# A nanobody against TusB: review of substitutions

The nanobody covers a surface of TusB, a sulfur-relay protein from Enterobacterales, made of strands, loops and helices. The surface includes exposed backbone, acidic and basic side chains, and a nonpolar helical patch.

Target sequence: MLHLLIHSPFKCDFNALLRMLAGGDDVLLLQDGVLAALVESHSLNCLLEKDISLHVLREDVVARGLSAQISPKAGMVSYTDFVALTVKHPKQMTW

Starting nanobody: DVQLQASGGGSVQAGGSLRLSCVASQNIPYLSTMGWYRQVPGSQRERVALIQIGAINYAGSVEGRFTISRDNAKNSIYLQMNNLKPEDSAVYYCRARDYGDYWGQGTQVTVSS

The two are predicted to dock like this:
Amino acid sequence: MLHLLIHSPFKCDFNALLRMLAGGDDVLLLQDGVLAALVESHSLNCLLEKDISLHVLREDVVARGLSAQISPKAGMVSYTDFVALTVKHPKQMTW
Amino acid sequence: DVQLQASGGGSVQAGGSLRLSCVASQNIPYLSTMGWYRQVPGSQRERVALIQIGAINYAGSVEGRFTISRDNAKNSIYLQMNNLKPEDSAVYYCRARDYGDYWGQGTQVTVSS
């Protein structure tokens, strides 16, 4: 399943997202959701403990001026990669 | 079904280096997360290194010493292991996930003090 986080992890039910994650899921951080990939943040550490692939949209990071603060452990992806992730997973959930 | 063949293990003295290879029998999609795991007899298999699009993640015990890489043209991933320690001794397994969950049969690494 593909999980799209569009809200800040501080303004949504982030623990519900963590409980829904299964092995092999992809998580893509979009819009304010990119805040979950800040270097050494609690939200990042929680995500990295899961057996999932973590991605962050480059365009939304750049738009917020966060390029230097996003952890290299989150996969920075292009819009083209985002589209490919939506094709990879027929089921998606937005947070 | 995809088959993964791990190789490159062997015996080495502490401080030495080894390079593991894992070759897939078929093309592995670029969005597939691949990685290396290891297991000591009587313990659970532990994650060593993962490679995904845009990111590489290492277990803390190997960070700075091990390097994972991927060559999509050869359907392969590699693990360069430097400054090996006796606690690195294990059977090393490669894995491909996301388009099926496939494991290699493993390659033994033995590091003597």

All structures and binding effects here come from computation, not experiment. Numbering runs sequentially along each chain and follows no antibody scheme. Each trial modifies the template, meaning the best design so far, and every substitution is in the binder.

## 1. Y30→W

Y30, in CDR1, hydrogen-bonds to target D81. With the template as the baseline, Y30→W lowers predicted affinity. The variant has no reliable pose, so losing the hydroxyl and adding bulk are only possible causes.

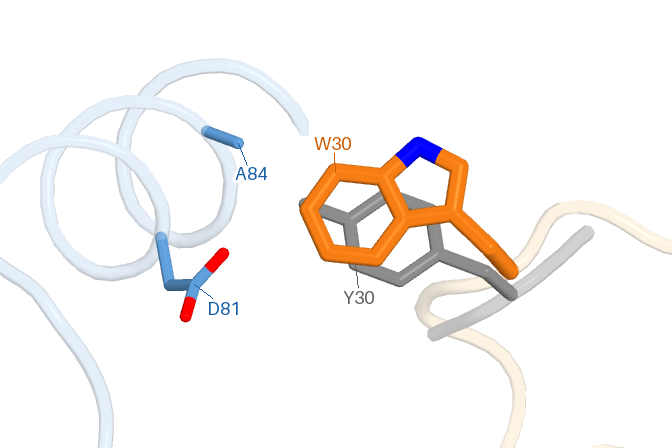
Y30→W beside target D81 and A84, with the old side chain gray, the new one orange and target residues blue. Dashes in these pictures mark polar contacts in a single prediction; the text goes by what most predictions agree on, which may be fewer bonds.

## 2. Y30→M/L31→N

Next to Y30 and its bond to target D81, binder L31 packs against target A84, L85 and K88, and also makes a backbone hydrogen bond with K88. Together, the substitutions produce looser predicted binding. Placement is again uncertain; either the missing hydroxyl or a polar amide on a nonpolar patch could be responsible.

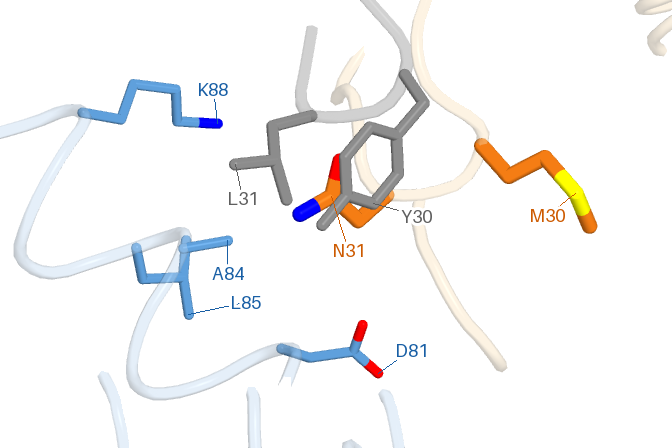
Y30→M/L31→N with target D81, A84, L85 and K88.

## 3. T33→S

T33, in CDR1, hydrogen-bonds to target S53. Introduced into the binder, T33→S improves computed affinity and is carried forward.

Serine keeps the bond while its surroundings shift. Binder Y37 gains packing on target D51 and binder R47 bonds to the target I52 backbone, although binder R97 loses its salt bridge to D51. Removing the methyl group may let this face settle more comfortably.

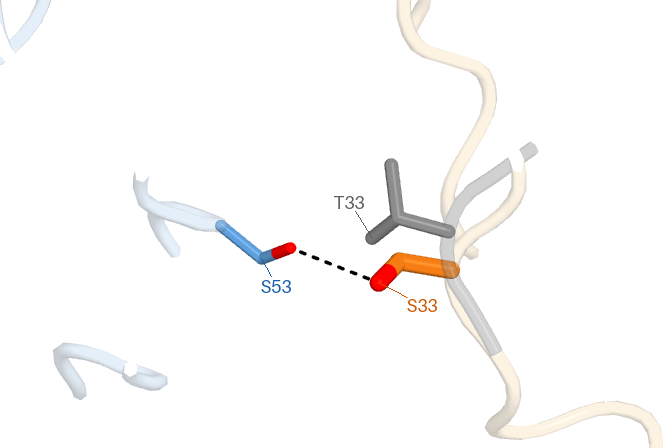
T33→S with target S53.

## 4. G54→A

G54, in CDR2, only grazes target P72, A74, G75 and M76. With G54→A in place, predicted binding is much weaker than for the template. No dependable pose emerges. There may be no room for a methyl, or the loop may need a backbone conformation that favors glycine.

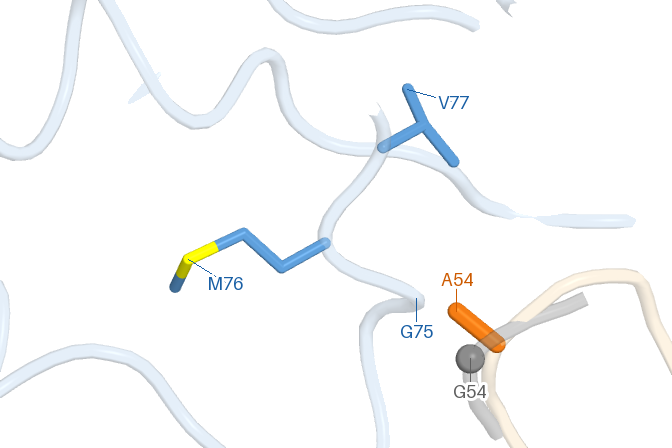
G54→A with target G75, M76 and V77.

## 5. R97→N

In the template, CDR3 residue R97 rests on target G24 and hydrogen-bonds to its backbone. For the R97→N variant, predicted affinity rises sharply, making it the new template.

Asparagine still packs on G24 and trades that hydrogen bond for a backbone bond with target K88. Binder L31 shifts its packing from target D81 to L85. Better seating of the loops is plausible, though these changes hardly explain so large a gain.

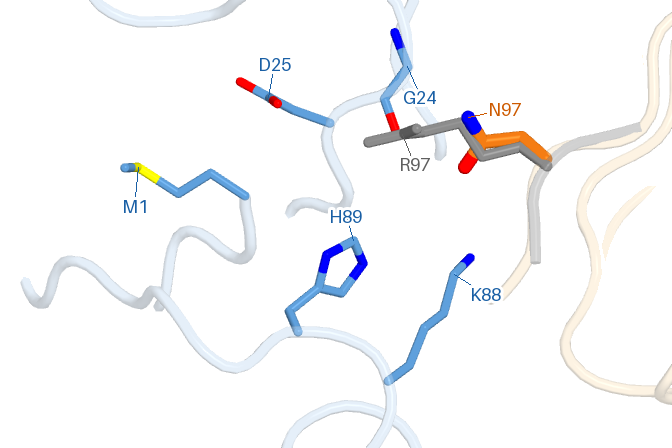
R97→N with target M1, G24, D25, K88 and H89.

## 6. L31→T/S33→L

Binder L31 packs on target A84 and L85, while binder S33 bonds to target S53. The complex bearing both substitutions is predicted to be looser than the template's.

T31 keeps A84 and gains a backbone bond with target K88, but loses L85. L33 cannot replace the hydroxyl and scarcely reaches S53. Binder Y37 and R47 also lose contacts with target D51. Either substitution could account for the decline.

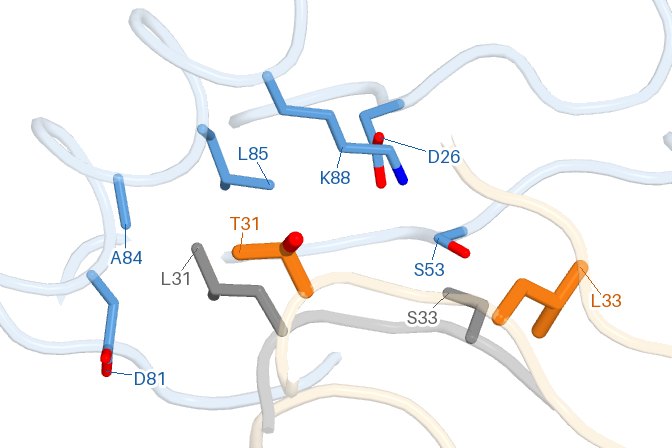
L31→T/S33→L with target D26, S53, D81, A84, L85 and K88.

## 7. A55→D

A55, in CDR2, packs against target K73. Against the template, A55→D greatly lowers predicted affinity. Without a trustworthy pose, the reason is speculative: crowding or partial burial of a carboxylate may outweigh any attraction to the lysine.

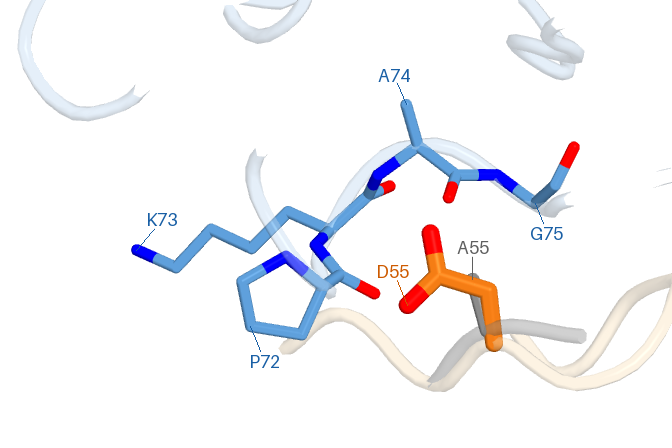
A55→D, laid onto the template's pose, with target P72, K73, A74 and G75.

## 8. L50→H

L50, in CDR2, makes only glancing contact with target I52 and S53. L50→H produces tighter predicted binding and joins the template.

Histidine hydrogen-bonds to S53, and binder R47 gains packing on target D51. A polar ring probably suits the serine hydroxyl better than leucine does.

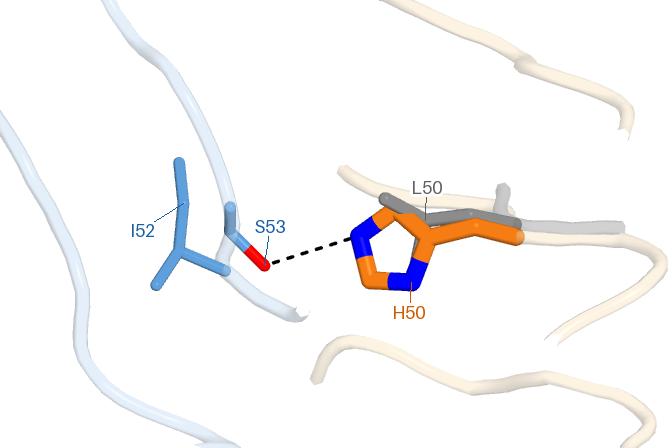
L50→H with target I52 and S53.

## 9. G54→S

Binder G54 lies lightly against target P72 and A74 through M76. Introducing G54→S severely compromises computed affinity.

Serine bonds to the target M76 backbone, but binder Q52 loses its bond to target H55, and binder N57 its packing on target K73. Taken with the alanine result, this suggests that even a small side chain disturbs CDR2.

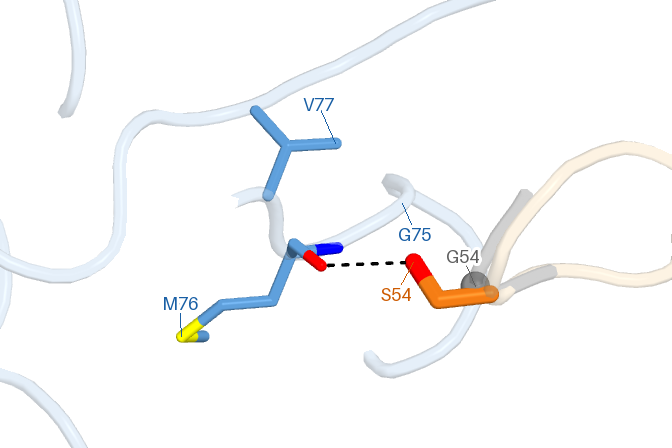
G54→S with target G75, M76 and V77.

## 10. N57→V

N57, in CDR2, packs on target K73 and hydrogen-bonds to its backbone. With N57→V in place, predicted binding is about the same, and the template stays as it is.

Valine keeps the packing without the bond, while binder H50 gains packing on target S53. The bond appears dispensable when a compact, neutral side chain takes over.

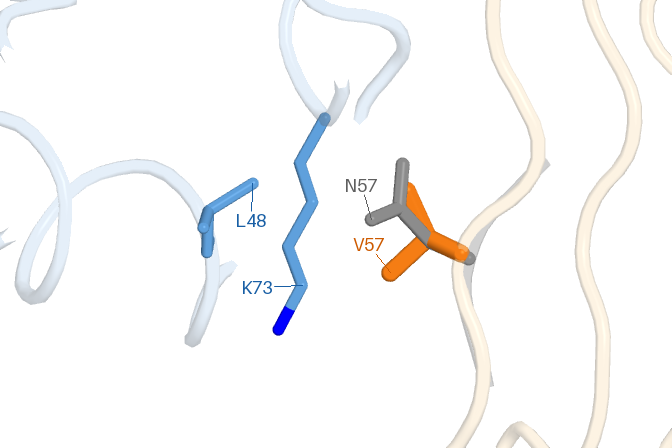
N57→V with target L48 and K73.

## 11. S32→Y

S32, in CDR1, has no consistent contact with the target. For the S32→Y variant, predicted affinity falls.

Tyrosine packs on target K88, and binder I53, N97 and Y99 all pick up contacts. These additions do not explain the decline; the larger residue may strain CDR1.

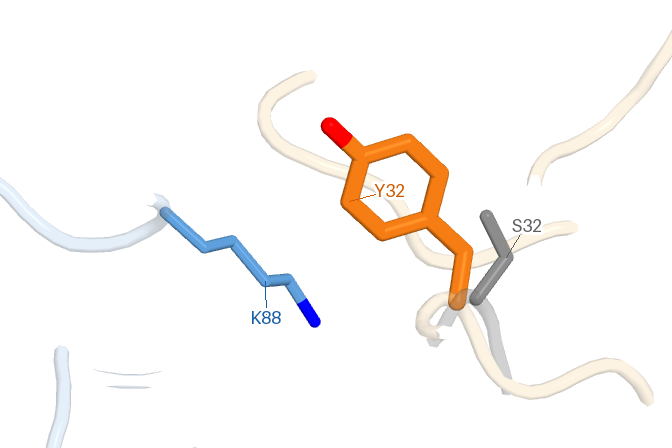
S32→Y with target K88.

## 12. L31→I/N97→R

Binder L31 packs on target A84 and L85. Binder N97 packs on target G24 and makes a backbone bond with target K88. The complex bearing both substitutions is predicted to be tighter, and both are kept.

I31 spans target D81, A84, L85 and K88. R97 retains the K88 bond and regains its bond to the G24 backbone. Binder Y30, Q52 and Y99 add packing on target A84, H55 and V87, respectively.

Fuller coverage of the helix may help, but neither substitution is isolated. The return of arginine suggests that trial 5's gain depends on context, perhaps on establishing the K88 bond that arginine now makes too.

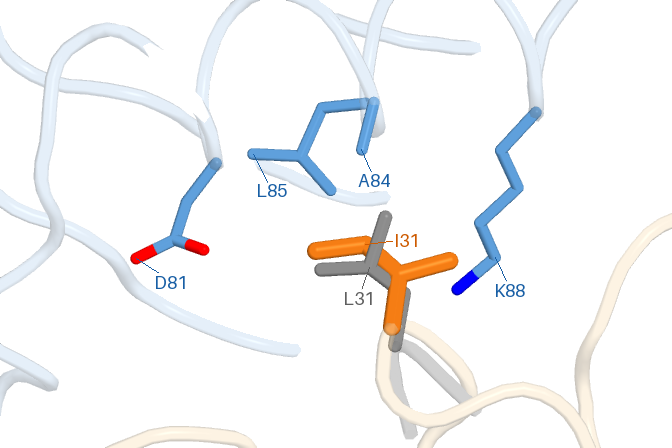
L31→I with target D81, A84, L85 and K88.

## 13. N57→D

Binder N57 still packs on target K73 and bonds to its backbone. With the template as the baseline, N57→D lowers predicted affinity.

Aspartate keeps the packing and swaps the bond for a salt bridge to K73. Since valine also loses that bond without penalty, the charge is the likelier problem: an exposed salt bridge may not repay the cost of displacing water.

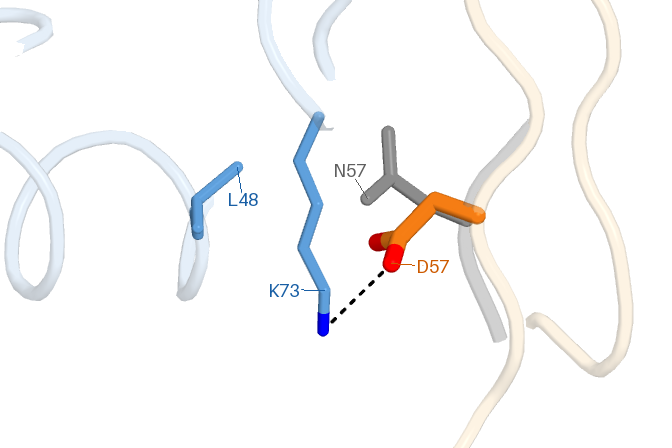
N57→D with target L48 and K73.

## 14. R97→K

Binder R97 packs on target G24, bonds to its backbone, and makes the backbone bond with target K88. R97→K produces equivalent predicted binding, and the template keeps arginine.

Lysine preserves the packing and the K88 bond. The G24 bond goes, as does the packing of binder Y99 on target V87 and K88, so these contacts seem less important.

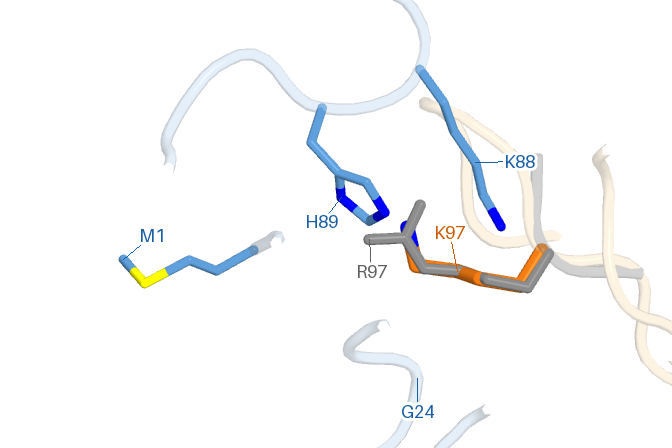
R97→K with target M1, G24, K88 and H89.

## 15. N57→W

Binder N57 sits against target K73, bonded to its backbone. Introduced into the binder, N57→W gives a far poorer computed affinity.

Tryptophan leaves K73 and bonds to the target L48 backbone. Binder H50 loses its bond to target S53, while binder Y30 and I31 lose packing on target A84 and K88, respectively. Such distant losses suggest that the bulky ring shifts the whole nanobody.

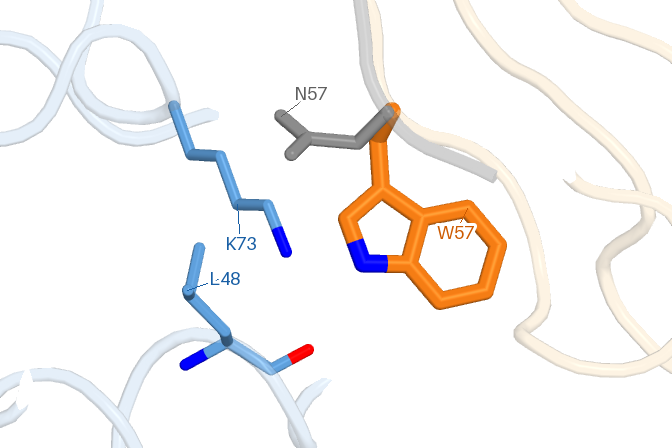
N57→W with target L48 and K73.

## 16. S32→N

Binder S32 now just brushes target K88. With S32→N in place, predicted binding is weaker than for the template.

Asparagine packs on K88 and hydrogen-bonds to it. However, binder R97 swings from target G24 toward D51, and binder Y30 and Q52 lose packing on target A84 and H55. As with tyrosine, reaching K88 from here seems not to repay the extra size.

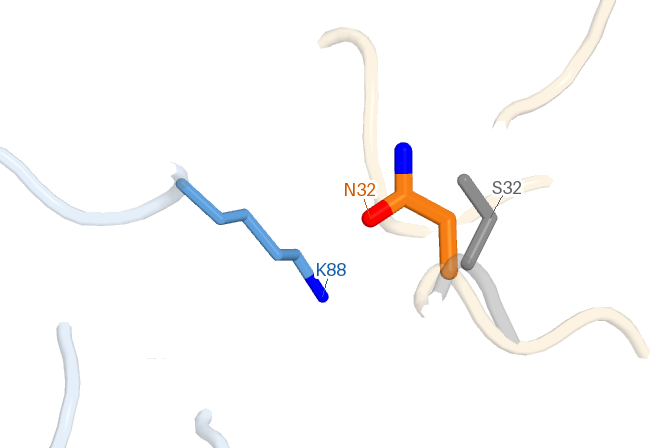
S32→N with target K88.

## What the predictions favor

The best design is the template from trial 12, which differs from the start by L31→I/T33→S/L50→H. Its predicted binding is far stronger than the start's, and its interface is modelled with confidence.

Final nanobody: DVQLQASGGGSVQAGGSLRLSCVASQNIPYISSMGWYRQVPGSQRERVAHIQIGAINYAGSVEGRFTISRDNAKNSIYLQMNNLKPEDSAVYYCRARDYGDYWGQGTQVTVSS

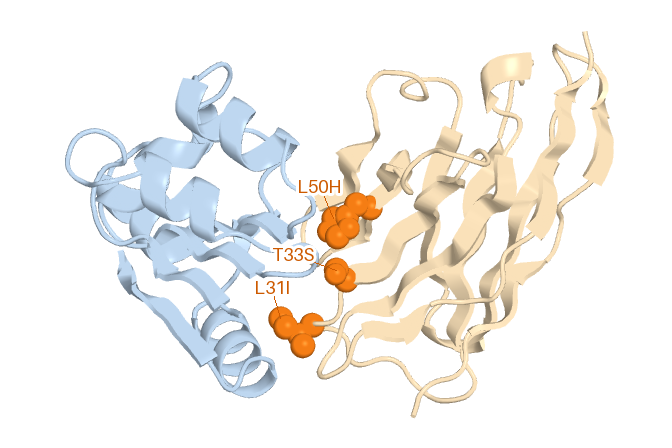
The final complex, with the target pale blue, the binder pale orange and side chains that differ from the start as orange spheres.

On the target helix spanning D81 to K88, the predictions favor tyrosine at binder position 30, bonded to D81, and a branched nonpolar residue at 31. Target S53 is best served by polar partners, binder S33 and H50. Binder Q52 engages target S53 through H55, and binder Y37, R47 and R95 surround target D51, though these four positions are untested.

At binder position 97, arginine, lysine and asparagine can all pack on target G24 and make the backbone bond with target K88. Position 57 suits a compact, neutral residue against target K73.

The predictions favor keeping glycine at binder position 54 and serine at 32, and avoiding aspartate at 55 or 57 and tryptophan at 30 or 57. A new hydrogen bond or salt bridge is not enough by itself, since several variants gain one and still lose predicted affinity.